# Reshaping a nanobody interface on a protein-tyrosine-phosphatase

This site on a protein-tyrosine-phosphatase from Actinomycetota poses a mixed chemical problem. Small nonpolar side chains lie among acidic, basic and aromatic ones, spread over strands, helices and loops. A binder has to cover the nonpolar patches without leaving the polar groups between them cut off from both water and bonding partners.

Target sequence: MKRTWENYTRIYMYSENQSNYLQSVRRSEAISVHLVCLGNICRSPLANALLANKCADLTKPKVAVDSSGTGPWHVGEDASAFSIQVWQEAGYKYQHKAKQFKDSFFKQHDLILAMDLSNRAALVKLAKSEEDKNKILMFLSFDPELQNIDPEGEDAHQLSVPDPYGMELAEYKKVLDMLERAADGFKSWVNS

Starting nanobody sequence: QVQLQESGGGLVQAGGSLRLSCAASGRTFRIYIMGWFRQAPGKEREFVATIEPPDGSTYYTDSVKGRFTISRDNAKNTVYLQMNSLKPDDTAVYYCAALLQLLGPPDKPGEYDYWGQGTQVTVSS

Folding the sequences together gives this model.
Amino acid sequence: MKRTWENYTRIYMYSENQSNYLQSVRRSEAISVHLVCLGNICRSPLANALLANKCADLTKPKVAVDSSGTGPWHVGEDASAFSIQVWQEAGYKYQHKAKQFKDSFFKQHDLILAMDLSNRAALVKLAKSEEDKNKILMFLSFDPELQNIDPEGEDAHQLSVPDPYGMELAEYKKVLDMLERAADGFKSWVNS
Amino acid sequence: QVQLQESGGGLVQAGGSLRLSCAASGRTFRIYIMGWFRQAPGKEREFVATIEPPDGSTYYTDSVKGRFTISRDNAKNTVYLQMNSLKPDDTAVYYCAALLQLLGPPDKPGEYDYWGQGTQVTVSS
């Protein structure tokens, strides 16, 4: 039978319209994935490194990954040193420059994946159509252990990646583990 | 699979301008990072400029900053290189290139998966 996370994308994580949209995206020739956090220096660059490398061998669909932040403060900067350290120690190569999310990105990407609920709320506020809103999901919704969490429900906080900014390496390693599970789940979803 | 074809090269006087075009085939153009490289006779292929999807960040080698502009039109599957204030040192074959993921340095030819056949630009003094 079908895998459990294929069923979750259809019905119980998101609206029927979003679930139908996800099905059409998975069957396309290419998927453009955009990851969003606050500053685009800690979480979304790390998720970008993981997802881009894990999906690099996919050819149908091809998966392209980029990222931005809802805030302007770090535009043009490298990712945080601890984010770079943890993805390099995990064996991933990635080059990053921070950028700010723009309204035009809705039309230019197939999926827009938020790192936390505040990021999601900002994106929903910027979306001007139902088509654009259908593209907005939580990145952690692709973690198989979180597939039953409604992003608008009582347990939605479980879909948030903690912001490690200003914290020690150990917090970045916890973030890495969370992002690894979601990235693996995303790749499995694409392959189902 | 992407196929790339450059056009717009030619002979131009120093100080002049040219616009190069690169037409891409395939339905997946919109997700590719696009770049321009150039190769003068007897020299290695060198990075000129790159543009990330969707309308994204541009990067230029130092010798062309302020003179060259890379742009893309996803509806037409085309990338452009506007070259202004041309110098004899800009004389080269210009190549269009594409890559899916920027995992390594964008100025290394080996990071790019697809290449055009090139178009000659000659700048006379």

All structures and binding changes were computed, not measured, and reflect how a structure prediction model rated each variant's interface. Numbering is sequential along each chain and follows no antibody scheme. Every substitution was made in the running best, within the nanobody's binding loops, CDR1, CDR2 and CDR3.

## Round 1: leucine 102 to valine

Valine replaced Leu102 of CDR3, which only grazed target Tyr94 and Gln95. The variant came out behind in the prediction and was dropped. It could not be placed reliably on the target, so no contacts explained the loss.

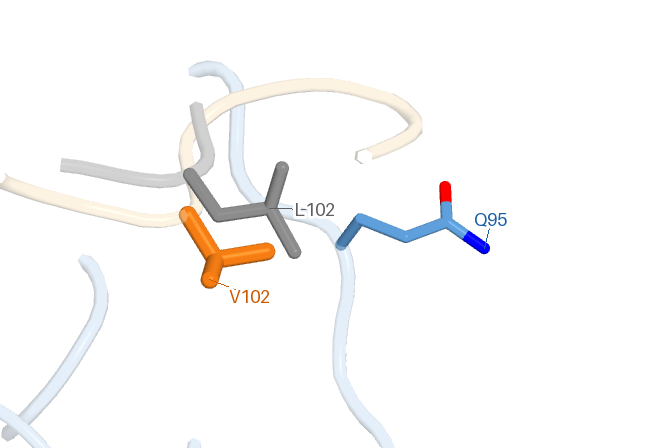
Leucine 102 to valine near target Gln95, with the old side chain gray, the new one orange and the target blue. Each close-up shows one of several predicted models, with close polar atoms joined by dashes; some don't hold up in repeat predictions, and the text doesn't count them.

## Round 2: glutamine 101 to asparagine and leucine 102 to tryptophan

In CDR3, asparagine replaced Gln101, which rested on target Ala52 and hydrogen-bonded to the Val63 backbone, and tryptophan replaced the lightly engaged Leu102. Predicted affinity increased, and this became the running best.

Asn101 kept those contacts and also bonded to the target's Val65 backbone. Trp102 lay against target Gln95 and formed a main-chain hydrogen bond with it. Elsewhere, binder Ile31 lost target Ser32, and binder Pro54 lost target Phe105 and His109. The shorter amide may have fitted the strand better while the indole added surface, but neither was tested alone.

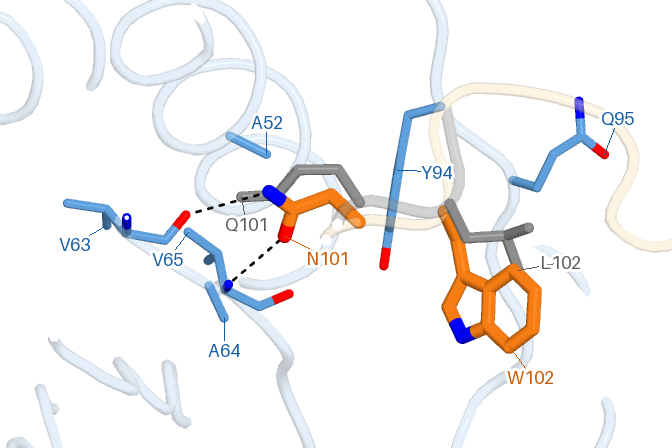
Glutamine 101 to asparagine and leucine 102 to tryptophan, with target Ala52, Val63, Val65 and Gln95.

## Round 3: leucine 103 to aspartate

Leu103 of CDR3, which leaned on target Ala52, became aspartate. The substitution was predicted to be severely damaging and was discarded. No dependable binding geometry emerged, though a short carboxylate may be costly to strip of water here.

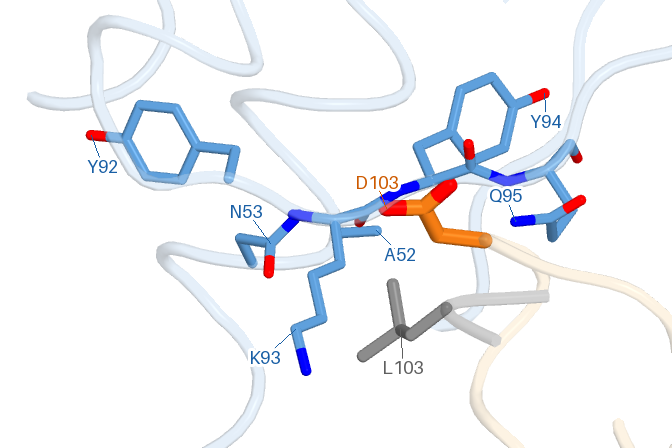
Leucine 103 to aspartate, overlaid on the earlier pose near target Ala52, Asn53, Lys93 and Tyr94.

## Round 4: proline 53 to leucine

Leucine replaced Pro53 of CDR2, which had no lasting contact with the target. The result was a much poorer predicted binder, and proline stayed. Its position on the target was uncertain; branched nonpolar bulk may have suited these surroundings poorly.

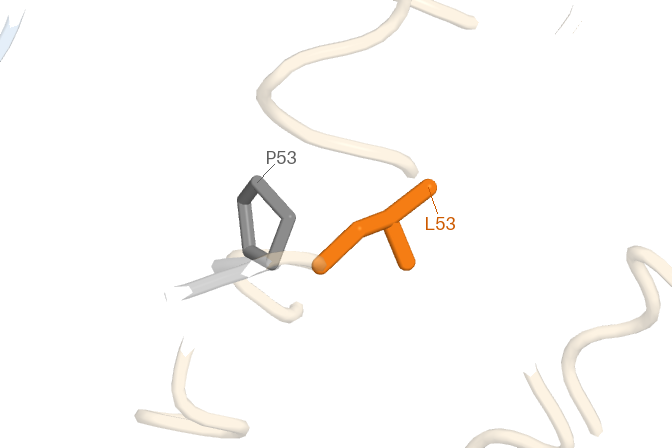
Proline 53 to leucine, overlaid on the earlier pose, with no target residue near enough to draw.

## Round 5: isoleucine 31 to leucine and proline 53 to glycine

Ile31 of CDR1, which touched target Ala30 and Ala64, became leucine, and the binder's unengaged Pro53 became glycine. By the model, the variant was less likely to bind, so it was set aside.

Leu31 added target Ser32, while Gly53 remained out of contact. Binder Pro54 reached target His109, and binder Asp55 formed a salt bridge with target Lys99. These gains did not explain the decline, which might have reflected a more flexible loop.

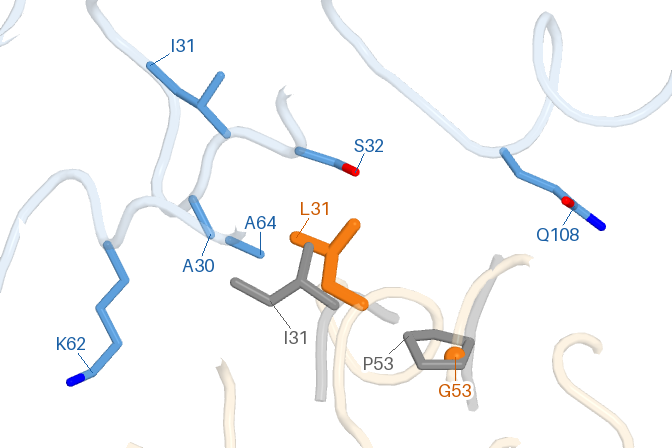
Isoleucine 31 to leucine and proline 53 to glycine, with target Ala30, Ser32, Ala64 and Gln108.

## Round 6: arginine 27 to histidine and proline 53 to threonine

Histidine replaced Arg27 of CDR1, which brushed target Glu29, and threonine replaced the partnerless binder Pro53. Predicted affinity decreased sharply, and neither was kept. The modelled complex was too uncertain to interpret, and either substitution could have been responsible.

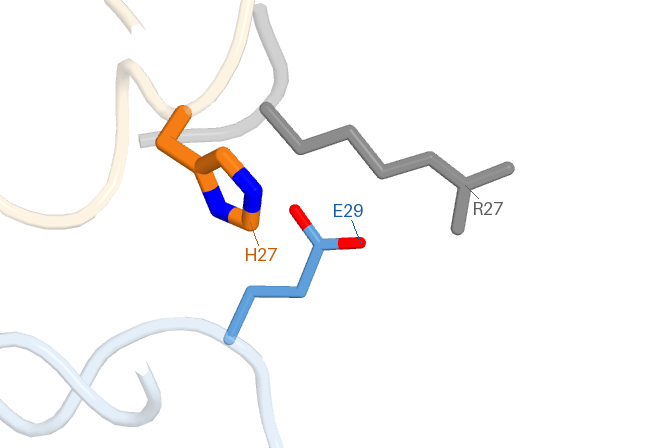
Arginine 27 to histidine, overlaid on the earlier pose beside target Glu29.

## Round 7: proline 53 to arginine

Binder Pro53, still without a steady partner, became arginine. This was predicted to be advantageous and was carried forward.

Arg53 lay along target Ala64, hydrogen-bonded to the Val65 backbone and formed a salt bridge with Asp66. Its neighbour Pro54 settled against target Asp66, Lys99 and Phe105. Arginine probably suited this strand because its long stem could cover the alanine while its charged tip reached the polar groups beyond.

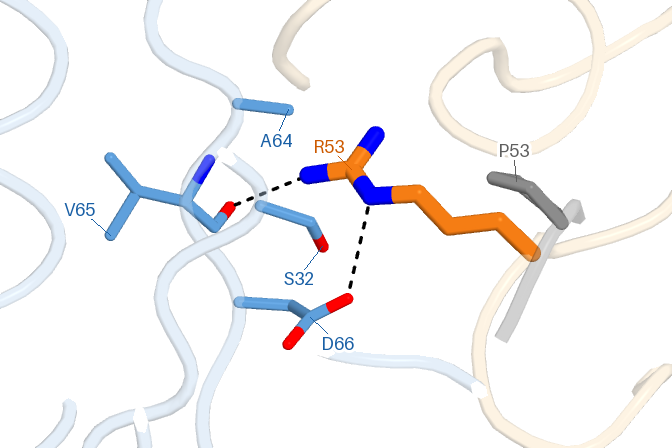
Proline 53 to arginine, with target Ser32, Ala64, Val65 and Asp66.

## Round 8: leucine 100 to phenylalanine and asparagine 101 to lysine

In CDR3, phenylalanine replaced Leu100, which covered target Val63 and Ala64. Lysine replaced Asn101, which touched target Ala52 and bonded to the Val63 and Val65 backbone. The pair came out far behind in the prediction and was rejected.

Phe100 added target Lys62, but Lys101 left the strand for target Ala56, and binder Trp102 lost its hold on target Gln95. Losing the amide's backbone bonds was a plausible cause, although the substitutions were not separated.

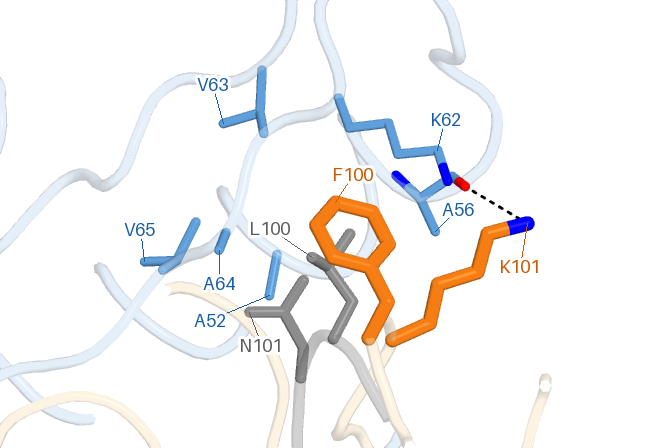
Leucine 100 to phenylalanine and asparagine 101 to lysine, with target Ala52, Ala56 and Lys62 through Val65.

## Round 9: isoleucine 31 to arginine

Arginine replaced binder Ile31, then resting on target Ala30. The model judged the variant much less likely to bind, and isoleucine stayed.

Arg31 touched target Ala30 and Ser32, bonded to the Ala30 backbone and formed a salt bridge with Asp110. The contacts did not account for the outcome; partly burying the charge may have cost more than they returned.

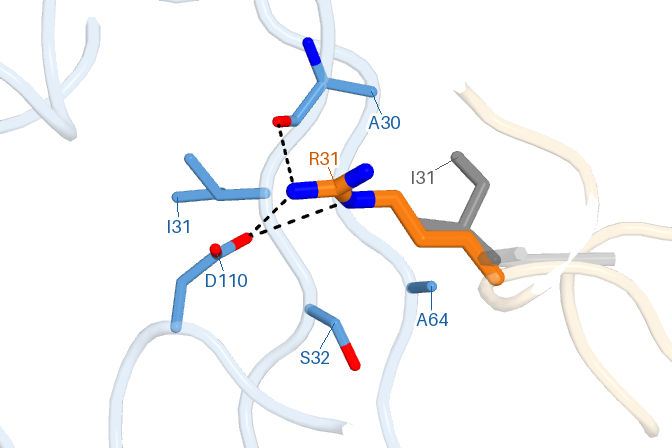
Isoleucine 31 to arginine, with target Ala30, Ser32, Ala64 and Asp110.

## Round 10: arginine 53 to isoleucine

Binder Arg53, which engaged target Ala64, Val65 and Asp66, became isoleucine. Predicted affinity decreased steeply, so arginine was retained. The model found no convincing placement, consistent with a side chain unable to supply either the hydrogen bond or the salt bridge.

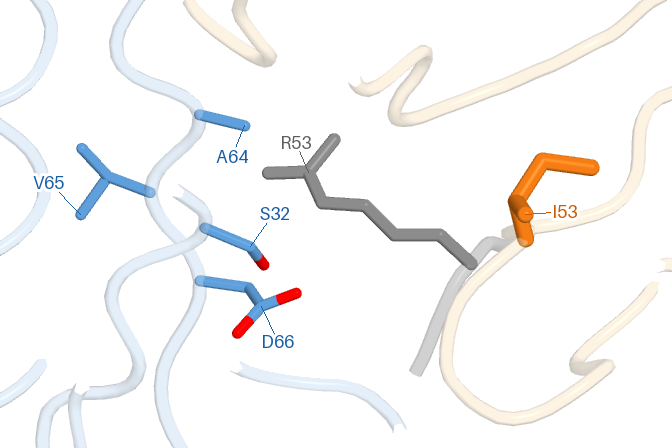
Arginine 53 to isoleucine, overlaid on the earlier pose near target Ala64, Val65 and Asp66.

## Round 11: leucine 103 to lysine

Lysine replaced binder Leu103, which touched target Ala52 and shared a main-chain hydrogen bond with Tyr94. The substitution was predicted to be tolerated, with no clear gain, and the running best stood.

Lys103 kept the Tyr94 bond but lost Ala52. Binder Asn101 gained target Ala64, while binder Trp102 parted from target Gln95. Leucine's nonpolar contact therefore seemed dispensable.

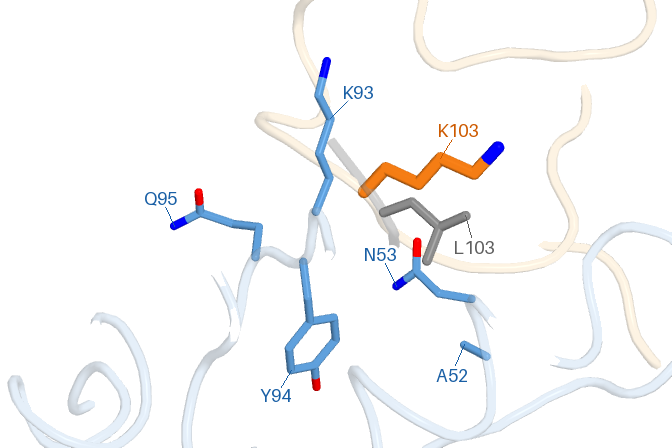
Leucine 103 to lysine, with target Ala52, Lys93, Tyr94 and Gln95.

## Round 12: glycine 104 to proline

Gly104 of CDR3, in marginal contact with target Gln95, became proline. This gave a poorer predicted binder and was not kept. Pro104 likewise only skimmed Gln95, while binder Pro54 lost target Lys99 and Phe105. A stiffer CDR3 may have shifted how CDR2 sat.

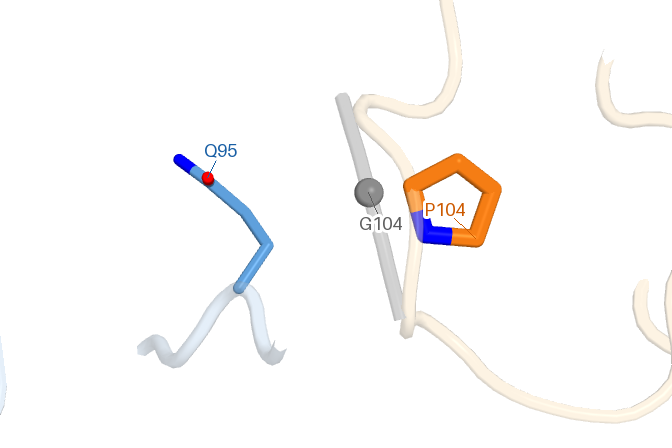
Glycine 104 to proline beside target Gln95.

## Round 13: leucine 103 to aspartate

With Arg53 now in the binder, aspartate again replaced Leu103, the partner of target Ala52 and Tyr94. The variant came out behind in the prediction, and leucine remained.

Asp103 touched target Lys93 instead. Binder Trp102 and Pro54 lost target Gln95 and Phe105, respectively, although binder Arg27 gained a salt bridge with target Glu29. Because the tolerated lysine variant had also lost Ala52 and Gln95, the missing Tyr94 backbone bond was a likelier cause.

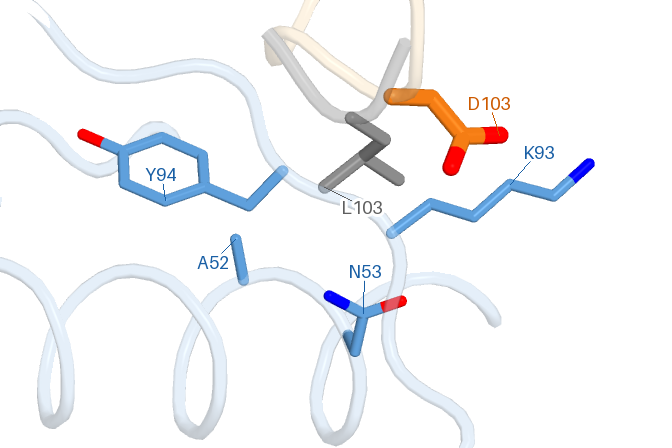
Leucine 103 to aspartate, with target Ala52, Asn53, Lys93 and Tyr94.

## Round 14: arginine 30 to tyrosine

Tyrosine replaced Arg30 of CDR1, which formed a salt bridge with target Asp110. Predicted affinity was essentially unchanged, and arginine stayed. Tyr30 hydrogen-bonded to the same aspartate, and binder Arg27 paired with target Glu29, which together may have offset the lost bridge.

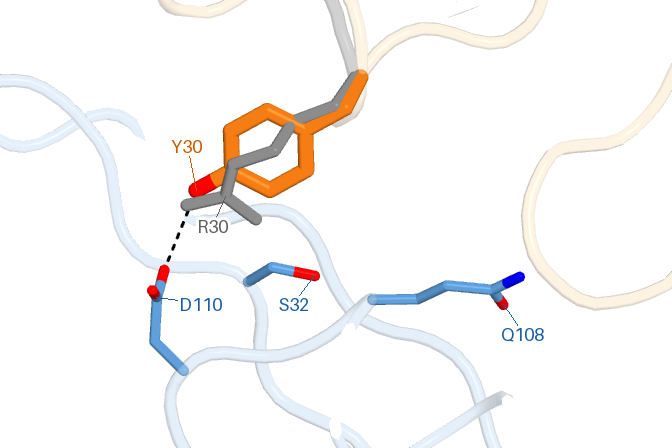
Arginine 30 to tyrosine, with target Ser32, Gln108 and Asp110.

## Round 15: arginine 53 to glycine and proline 54 to tyrosine

In CDR2, glycine replaced Arg53, which spanned target Ala64 through Asp66. Tyrosine replaced Pro54, which touched target Asp66, Lys99 and Phe105 and made a backbone hydrogen bond to Gln108. The combination was predicted to be highly damaging and was discarded.

Gly53 held no stable contact. Tyr54 hydrogen-bonded to target Ser32 and lay against Gln108 and His109, apparently too little to replace what the original pair had provided.

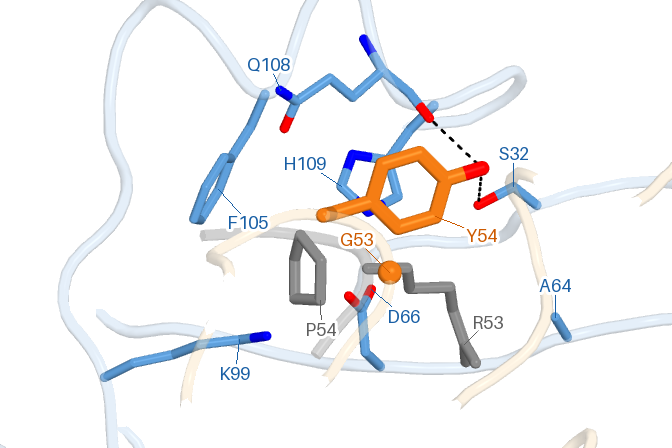
Arginine 53 to glycine and proline 54 to tyrosine, with target Ser32, Asp66, Gln108 and His109.

## Round 16: glycine 56 to aspartate

Aspartate replaced Gly56 of CDR2, which made no consistent target contact. By the model, the variant was more likely to bind, and it became the running best.

Asp56 also stayed clear of the target. Binder Pro54 gained target His109, and binder Ile31 lost target Ala30. Direct contacts did not explain the improvement; a steadier loop or distant attraction to the target's lysines might have contributed.

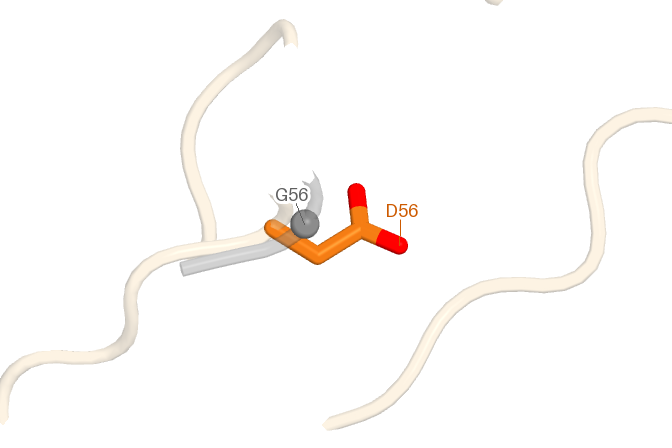
Glycine 56 to aspartate, with no target residue near enough to draw.

## Round 17: arginine 53 to serine and leucine 100 to tyrosine

Serine replaced binder Arg53, the partner of target Ala64 through Asp66, and tyrosine replaced binder Leu100, which covered target Lys62 through Ala64. The result was a far poorer predicted binder and was dropped.

Ser53 scarcely reached target Asp66 and Lys99, Tyr100 lost target Val63, and binder Pro54 lost target Asp66. Serine was probably too short to stand in for arginine, though tyrosine may have shared in the loss.

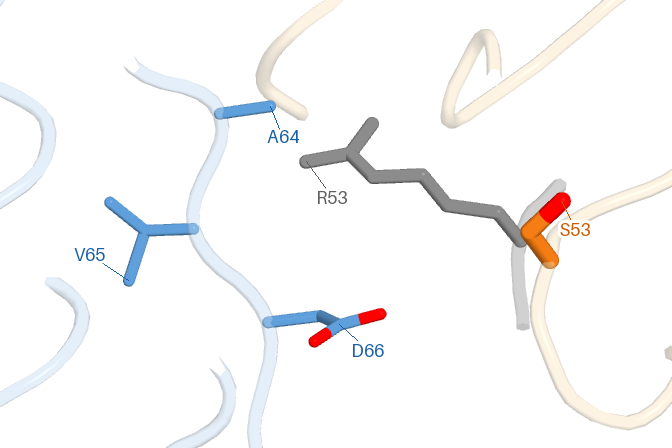
Arginine 53 to serine, with target Ala64, Val65 and Asp66.

## The final design

The best design, from round 16, came out far ahead of the start in the prediction. It carried proline 53 to arginine, glycine 56 to aspartate, glutamine 101 to asparagine and leucine 102 to tryptophan.

Final sequence: QVQLQESGGGLVQAGGSLRLSCAASGRTFRIYIMGWFRQAPGKEREFVATIERPDDSTYYTDSVKGRFTISRDNAKNTVYLQMNSLKPDDTAVYYCAALLNWLGPPDKPGEYDYWGQGTQVTVSS

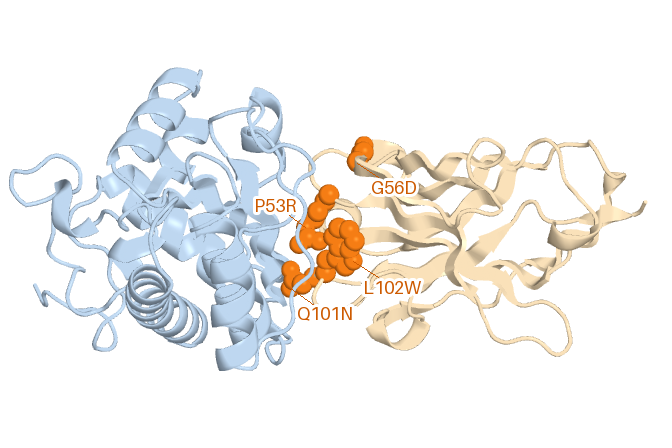
The final complex, with the target pale blue, the binder pale orange and the substituted side chains as orange spheres.

## What this target wants from a binder

The predictions favored gripping the target's Lys62 to Asp66 strand with both CDR2 and CDR3. That meant a long, positive arginine at binder position 53 for target Val65 and Asp66, a short amide at 101 for the strand's backbone, and leucine at 100 over target Val63 and Ala64. The evidence for positions 100 and 101 came only from paired substitutions.

Around this core, the favored design placed binder Pro54 against target Lys99 and Phe105, and joined the main chain of binder Trp102 and Leu103 to target Gln95 and Tyr94. Aspartate was preferred to glycine at 56, apparently through an indirect effect. Binder position 103 tolerated lysine, and position 30 tolerated tyrosine.

The predictions disfavored branched nonpolar residues at binder position 53, arginine at 31, valine at 102, aspartate at 103 and proline at 104. Pairs that put a small residue at 53 or an aromatic ring at 100 also fell behind. Extra contacts, even salt bridges, did not by themselves ensure higher predicted affinity.